# Designing a minibinder for a Butyrivibrio FeS cluster biogenesis protein

The target is an FeS cluster biogenesis domain-containing protein from Butyrivibrio, possibly just one domain of it.

Target sequence: MHKLKELENNLLNYMFEADFMDKNILVKQAEESVITTLYEEGVITIKFSNLQGDIYPHSVRVPIEMRAFQEESAPIVFMLHVINGYLDELEIFSADGSTINVDNISLDKLEYVIDPEVSCDN

Starting minibinder: DVEKYKELIKYVLENYYDPYDLYYLIRVLVKNEPDDEDVIEILEFVIEQVKEYEDDPRYRNLEDFLESLLKYYEKKLERRKQ

Backbone model:
């Protein structure tokens, strides 16, 4: 387990650019977290160990999903999981199950999907 | 086998009420199906099935994901003609 590396922090920063309710609570949890990165065929999982900070006050399993569209391959999907008010994991997978090289993910063309329960609909 | 995948999709929809389980299933099916036209058929079927759950926002989000993935495969086939 270790603090967020530059790559993982960069990915989270892109996800937190989406405008969803109370995201600052999750940003704070992430800053104070320790991570373990797991590689399973076609899926990269960044597990958070966060025992501190305010509880995220919404009962939403995945408040924010990010999709990064690639030129020659399927989209890469990023799902931020929250369990019992705390960050649990960032799940990263190719939409077609292909192996991912995280150093080669293009973030030039993004789409955000915000759970309606936490959407800032103003 | 496309027809077996369709039966499995229906089973999951009827017995599991978390769209996250269907996300996982679709990922596995698409990975294991090498024929892009068969993938398109599977995706079109799933899209039709999840529309019956449109009152649930999480299923609407799943539908949007599936339509994006469908467009990716349609563009992939179109590129083969060039």
């Amino acid at each position: 387990m270790h603090k967020l590396k530059e790559l993982e922090n960069n990915l989270l920063n892109y996800m937190f650019e989406a405008d969803f309710m109370d995201k600052n609570i999750l940003v704070k949890q992430a800053e104070e977290s320790v991570i373990t990165t797991l590689y399973e065929e076609g899926v990269i999982t960044i597990k958070f160990s966060n025992l501190q900070g305010d509880i995220y006050p919404h009962s939403v399993r995945v408040p924010i999903e990010m999709r990064a569209f690639q030129e020659e391959s399927a989209p890469i999907v990023f799902m931020l999981h929250v369990i019992n008010g705390y960050l649990d994991e960032l799940e990263i997978f190719s939409a077609d199950g292909s192996t991912i090289n995280v150093d080669n993910i293009s973030l030039d063309k993004l789409e955000y999907v915000i759970d309606p329960e936490v959407s800032c609909d103003n | 086998d496309v027809e077996k995948y369709k039966e499995l999709i229906k089973y999951v929809l009827e017995n599991y009420y978390d769209p996250y389980d269907l996300y996982y299933l679709i990922r596995v099916l698409v990975k294991n199906e090498p024929d892009d036209e068969d993938v398109i058929e599977i995706l079109e079927f799933v899209i039709e099935q999840v529309k019956e759950y449109e009152d649930d926002p999480r299923y609407r989000n799943l539908e949007d994901f599936l339509e994006s993935l469908l467009k990716y495969y349609e563009k992939k086939l179109e590129r083969r003609k060039q």

All structures and binding outcomes here are computed predictions, and none has been measured.

Trial 1. The first changes are P57->L and F65->Q, both in the binder's fourth helix. The starting design has no reliable placement on the target, so neither old residue has contacts to report. The predicted effect is negative. The variant also fails to settle, leaving contacts unable to explain the loss, and the start remains the incumbent.

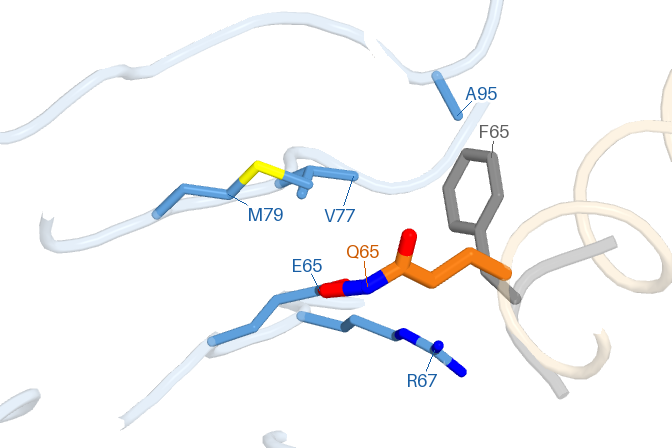
F65->Q near target E65, R67, V77, M79 and A95, with the old side chain gray, the new one orange and target residues blue. Only one of the repeated predictions is pictured each time, with dashes for its possible hydrogen bonds; the discussion ignores those that don't recur across predictions.

Trial 2. L69->I and Y73->F alter two more helix 4 residues with no established partners. The pair is predicted to be tolerated, without a gain, and is not kept. Both swaps are conservative, but with the binder still unplaced they say little about either position.

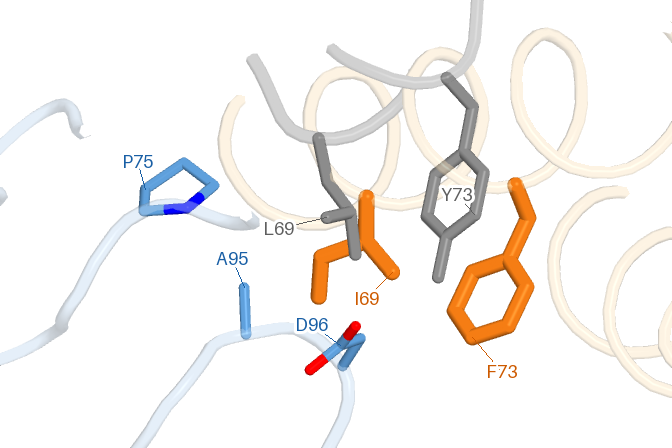
L69->I and Y73->F beside target P75, A95 and D96.

Trial 3. V30->I enlarges a side chain in helix 2, while F65->E trades a ring for an acid. Neither original has defined contacts. This variant is expected to be a weaker binder. No dependable binding mode appears, so the cause stays open.

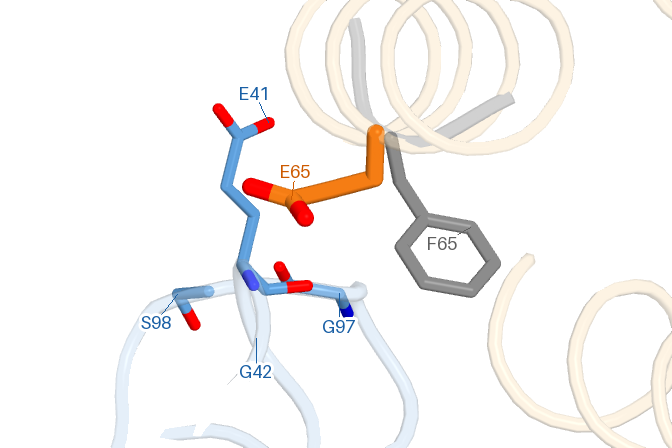
F65->E with target E41, G42, G97 and S98, the old binder overlaid on the new pose.

Trial 4. R58->A and N61->M replace two polar helix 4 residues, again without known partners. The result is a predicted gain, and both changes enter the incumbent. The binder now has a defined position, with M61 lying against target V113 and D115 and A58 making no lasting contact. Methionine plausibly supplies a hydrophobic anchor, though removing the arginine may also help.

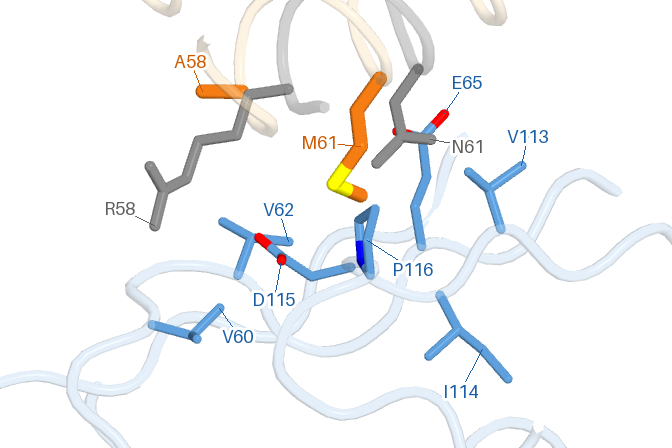
N61->M and R58->A, with target V62, V113, I114, D115 and P116.

Trial 5. Next come R27->Y and Y72->W. Binder R27, in helix 2, lies across target F93, A95 and G97, while Y72, in helix 4, rests on the target loop of S73, A74 and P75. The combination is computed to be unfavorable. The binder loses its defined placement, perhaps because one or both bulky replacements fit poorly.

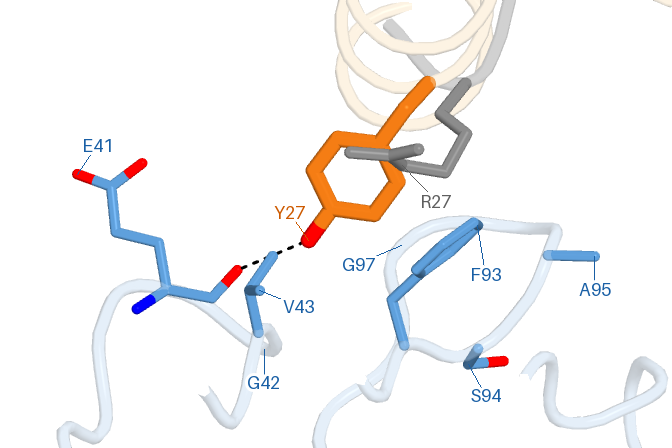
R27->Y near target V43, F93, A95 and G97.

Trial 6. L69->M changes a binder leucine that sits against target A95 and D96. This is predicted to be damaging, and the model can no longer place the binder with confidence. Since both side chains are hydrophobic, shape seems to matter: branched leucine may fit this loop better than longer, more flexible methionine.

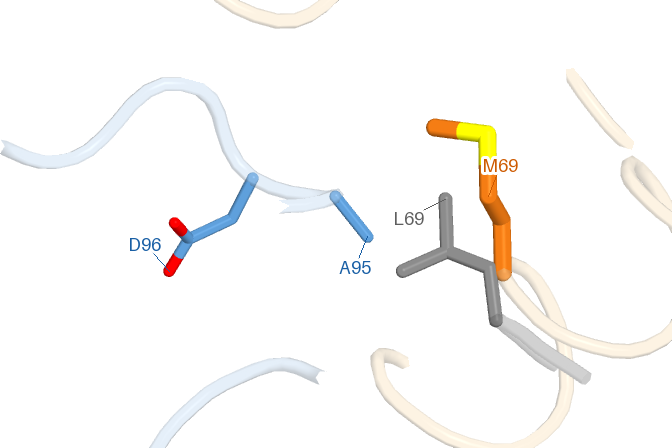
L69->M beside target A95 and D96.

Trial 7. R60->Q and F65->H both fall in helix 4. Binder R60 only grazes target P116, while F65 contacts target V77, F93 and A95. The predicted effect is positive, and the pair is carried forward. Q60 still just brushes P116, but H65 keeps V77 and F93 and adds a hydrogen bond to target E65. Elsewhere, binder P57 reaches target E117, binder D64 is no longer near the like charge of target E111, and binder L69 loses target D96. A polar ring may suit this partly charged patch, although neither change is tested alone.

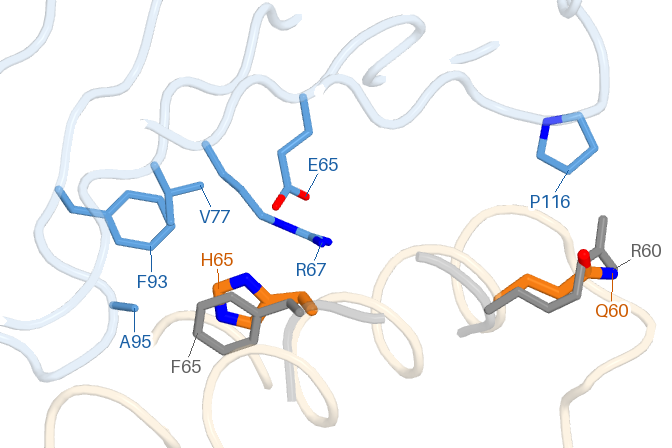
F65->H and R60->Q with target E65, V77, F93, A95 and P116.

Trial 8. D18->A and R27->H each replace a salt bridge partner. Binder D18, in a loop, pairs with target R61, and R27 now pairs with target E91 while lying over F93 and G97. A large predicted loss follows. A18 has no stable contact, and H27 touches target V43, F93 and G97 but misses E91. Binder H65 also loses its hydrogen bond. A new bridge from binder K31 to target E41 apparently cannot make up for all this.

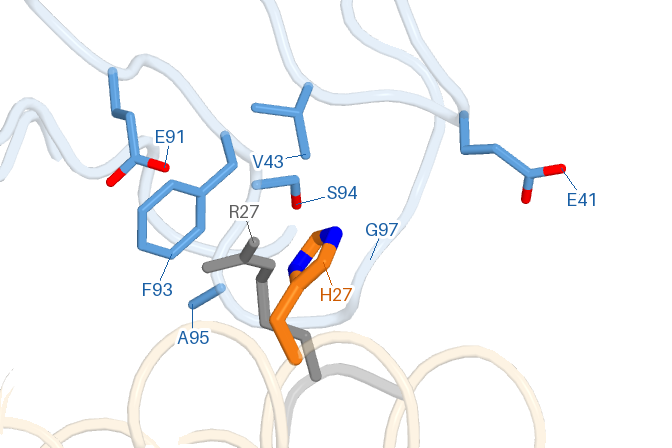
R27->H among target E41, V43, E91, F93 and G97.

Trial 9. R27->L puts a hydrophobic residue at the bridge to target E91, and M61->E puts an acid where methionine meets target V113 and D115. The design is expected to be a much weaker binder. It has no clear docking position. Leucine cannot pair with E91, and glutamate could be repelled by D115, so either change may be responsible.

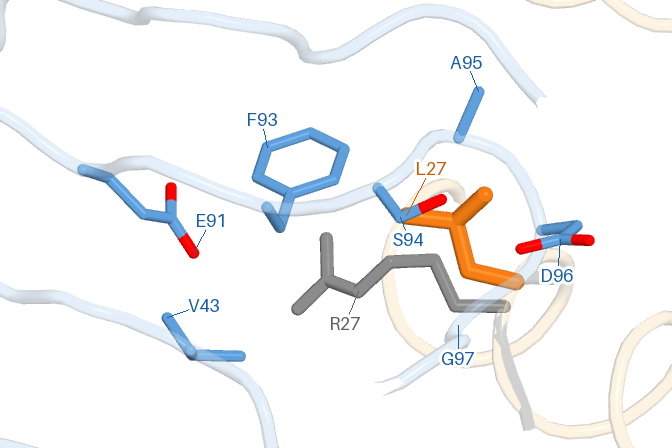
R27->L overlaid on the earlier design's pose, with target E91, F93 and G97.

Trial 10. D64->S shortens a helix 4 residue that forms a salt bridge with target R67 and touches target V113. The change is predicted to be advantageous and joins the incumbent. S64 holds R67 through a hydrogen bond instead. Binder Y23 takes over from H65 in bonding to target E65, H65 moves from target V77 to A95, and binder L69 regains target D96. The smaller, neutral side chain may let the helices settle better against an acid-rich target.

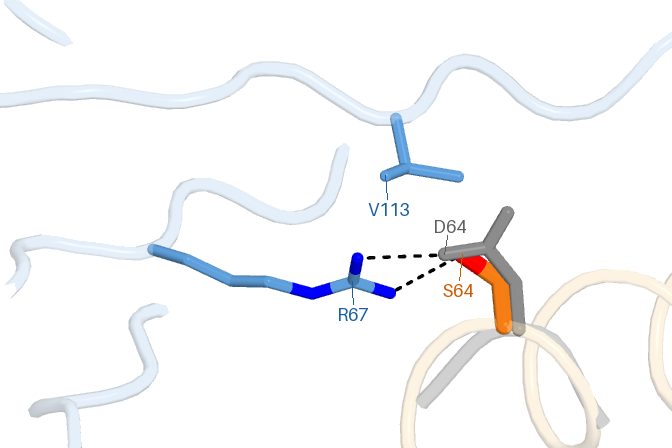
D64->S with target R67 and V113.

Trial 11. The changes are Y20->R and L69->G. Binder Y20, in helix 2, nestles against target R61, V62 and M79, and L69 against target A95 and D96. The pair is computed to be strongly unfavorable, and the defined interface disappears. Arginine would bring a positive charge near target R61, while glycine removes a side chain and tends to loosen a helix. Their shares of the loss cannot be separated.

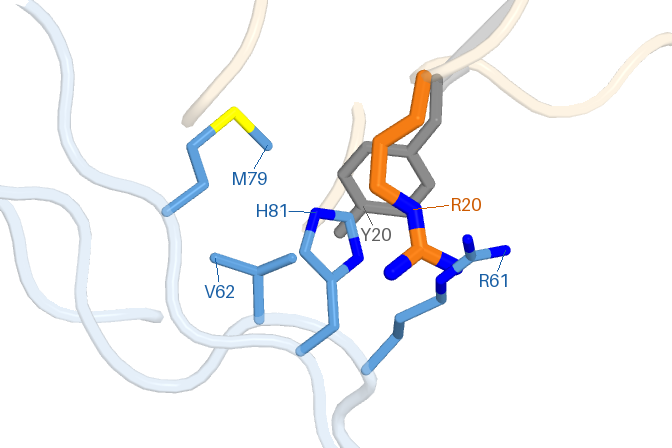
Y20->R overlaid on the earlier design's pose, with target R61, V62, M79 and H81.

Trial 12. D55->G alters a binder loop residue that has no persistent contact with the target. The predicted effect is neutral, and the incumbent stays. Glycine makes no contact either, consistent with a position that contributes little to the interface.

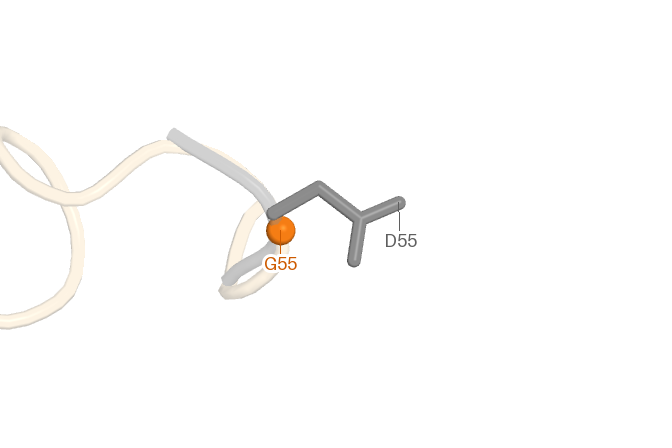
D55->G, with no target residue close enough to draw.

Trial 13. E52->P changes a residue in the binder's third helix, also away from the target. The outcome is a predicted loss. P52 touches no target residue, yet the interface shifts: binder H65 returns to target E65 and V77 and leaves A95, Y23 loses its hydrogen bond, and R27 loses target G97. Proline lacks the backbone hydrogen a helix needs, so it may distort the scaffold behind the binding face.

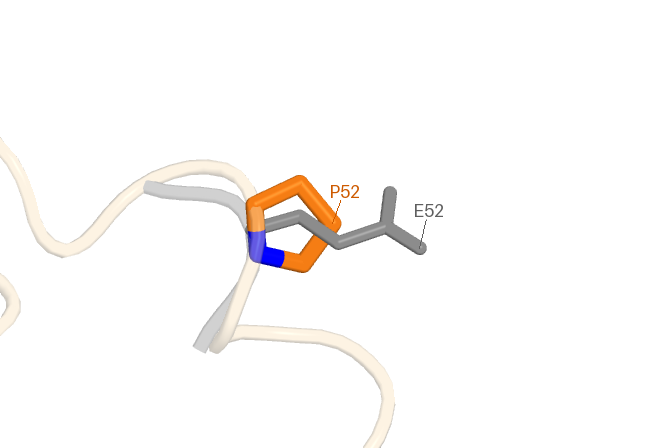
E52->P, with no target residue near enough to show.

Trial 14. R27->Q is the sole change, at the arginine that bridges to target E91 and covers F93 and G97. It is predicted to be severely damaging. Q27 retains only F93, and binder Y20 loses target M79. This isolates position 27 and suggests that arginine's charge and reach both matter there.

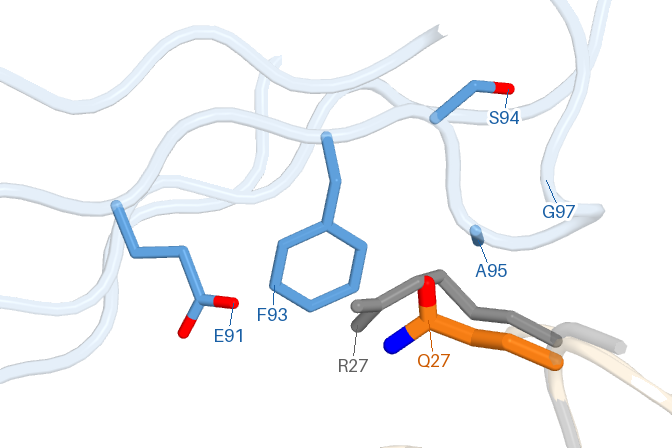
R27->Q beside target E91, F93 and G97.

Trial 15. Q60->L replaces a binder residue that skims target P116, and Y72->T replaces the ring lying on target S73, A74 and P75. The predicted effect is strongly negative, with no trustworthy placement left. Y72 has more contact to lose, which makes the small threonine the likelier cause, but L60 cannot be cleared.

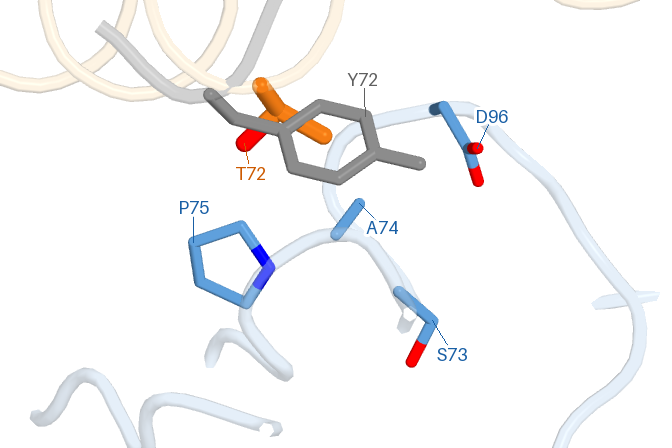
Y72->T near target S73, A74, P75 and D96.

Trial 16. R27->Q returns, now with L69->F. The old arginine engages target E91, F93 and G97, and the leucine meets target A95 and D96. The result is a large predicted loss, which R27->Q alone could account for. This time the binder also loses its placement, hinting that phenylalanine fits poorly at position 69.

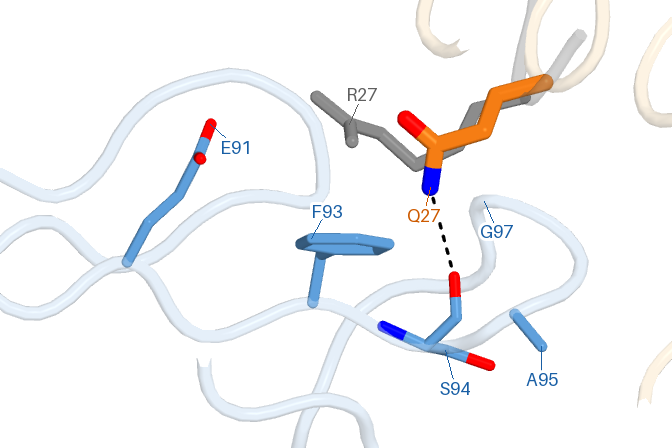
R27->Q with target E91, F93, A95 and G97.

Trial 17. P57->G replaces a helix 4 proline that presses against target P116 and E117. The variant is expected to be a stronger binder and becomes the incumbent. G57 makes only glancing contact with target D115 and P116, but binder M61 now reaches target I114 too. Removing the rigid ring may let the methionine seat more fully.

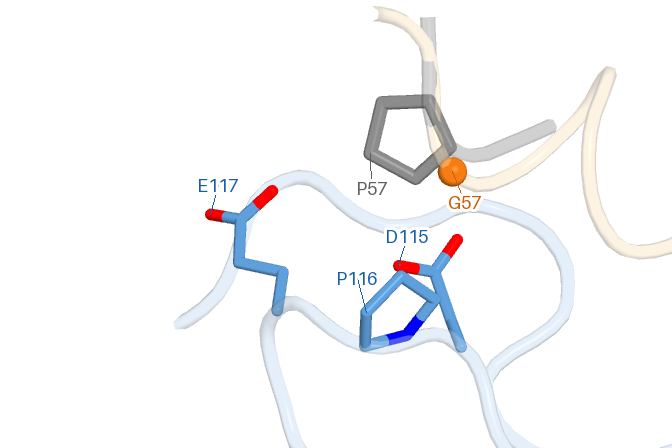
P57->G beside target D115, P116 and E117.

Trial 18. D18->Y and S68->E replace the binder's salt bridge partner for target R61 and a helix 4 serine touching target R67. Together they are predicted to be tolerated, with no gain, and are not kept. Y18 makes no steady contact. E68 touches target R67 and F69 but sits near the like charge of E111, and binder K31 loses target G97. Either the D18 bridge is dispensable or gains and losses cancel.

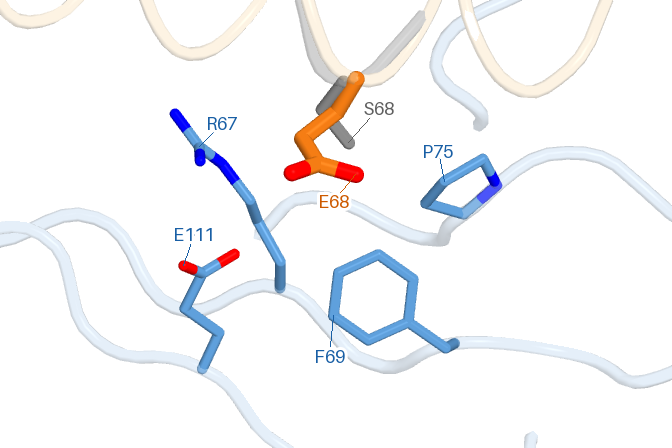
S68->E with target R67, F69, P75 and E111.

Trial 19. R27->K is paired with M61->Q. The arginine contacts target E91, F93 and G97, and the methionine lies among target I64, V113, I114 and D115. This is computed to be highly unfavorable. K27 keeps the salt bridge and both other contacts. Q61 still touches V113 and D115 and hydrogen bonds to the backbone of target V62 and V113, but loses both isoleucines. That points to lost hydrophobic contact as the cause, although lysine may also be a poorer substitute than it looks.

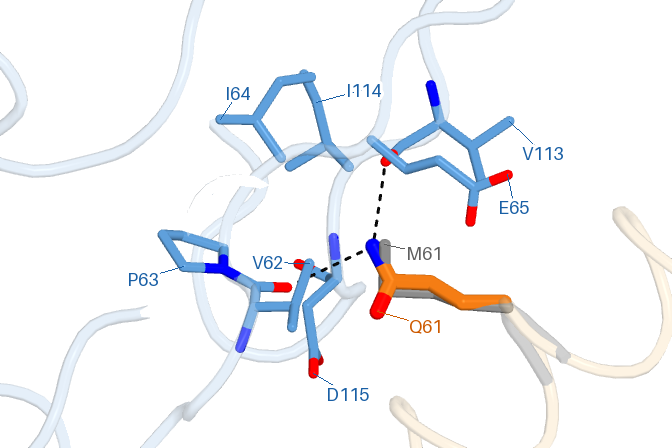
M61->Q among target V62, I64, V113, I114 and D115.

The best design overall comes from trial 17 and carries P57->G, R58->A, R60->Q, N61->M, D64->S and F65->H. It is expected to be a much stronger binder than the start, with a confidently modelled interface.

Final sequence: DVEKYKELIKYVLENYYDPYDLYYLIRVLVKNEPDDEDVIEILEFVIEQVKEYEDDGAYQMLESHLESLLKYYEKKLERRKQ

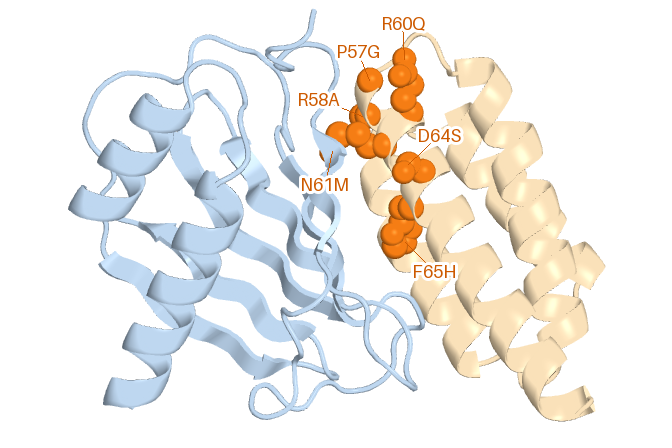
The final complex, with the target pale blue, the binder pale orange and side chains that differ from the start as orange spheres.

The predictions favor a binder that engages this target with helices 2 and 4. On helix 2, they favor arginine at position 27, pairing with target E91 and lying over F93 and G97. Every variant replacing it fares worse, though only glutamine is tested alone. Binder Y20 covers target R61, V62 and M79, and Y23 hydrogen bonds to target E65, but the need for tyrosine at either is not isolated.

On helix 4, the predictions favor hydrophobic methionine at 61 against target I64, V113 and I114, glycine over proline at 57, and small, neutral serine at 64 facing target R67. They also favor leucine at 69 against target A95 and D96. Histidine at 65 near target A95 and tyrosine at 72 on the target's S73 to P75 loop are supported only by paired changes.

The modelled results argue against removing the charge at 27, reshaping the leucine at 69, putting proline at 52 and, less certainly, making 61 polar. More contacts are not automatically better here: giving up a salt bridge at 64 and close contact at 57 each brings a predicted gain.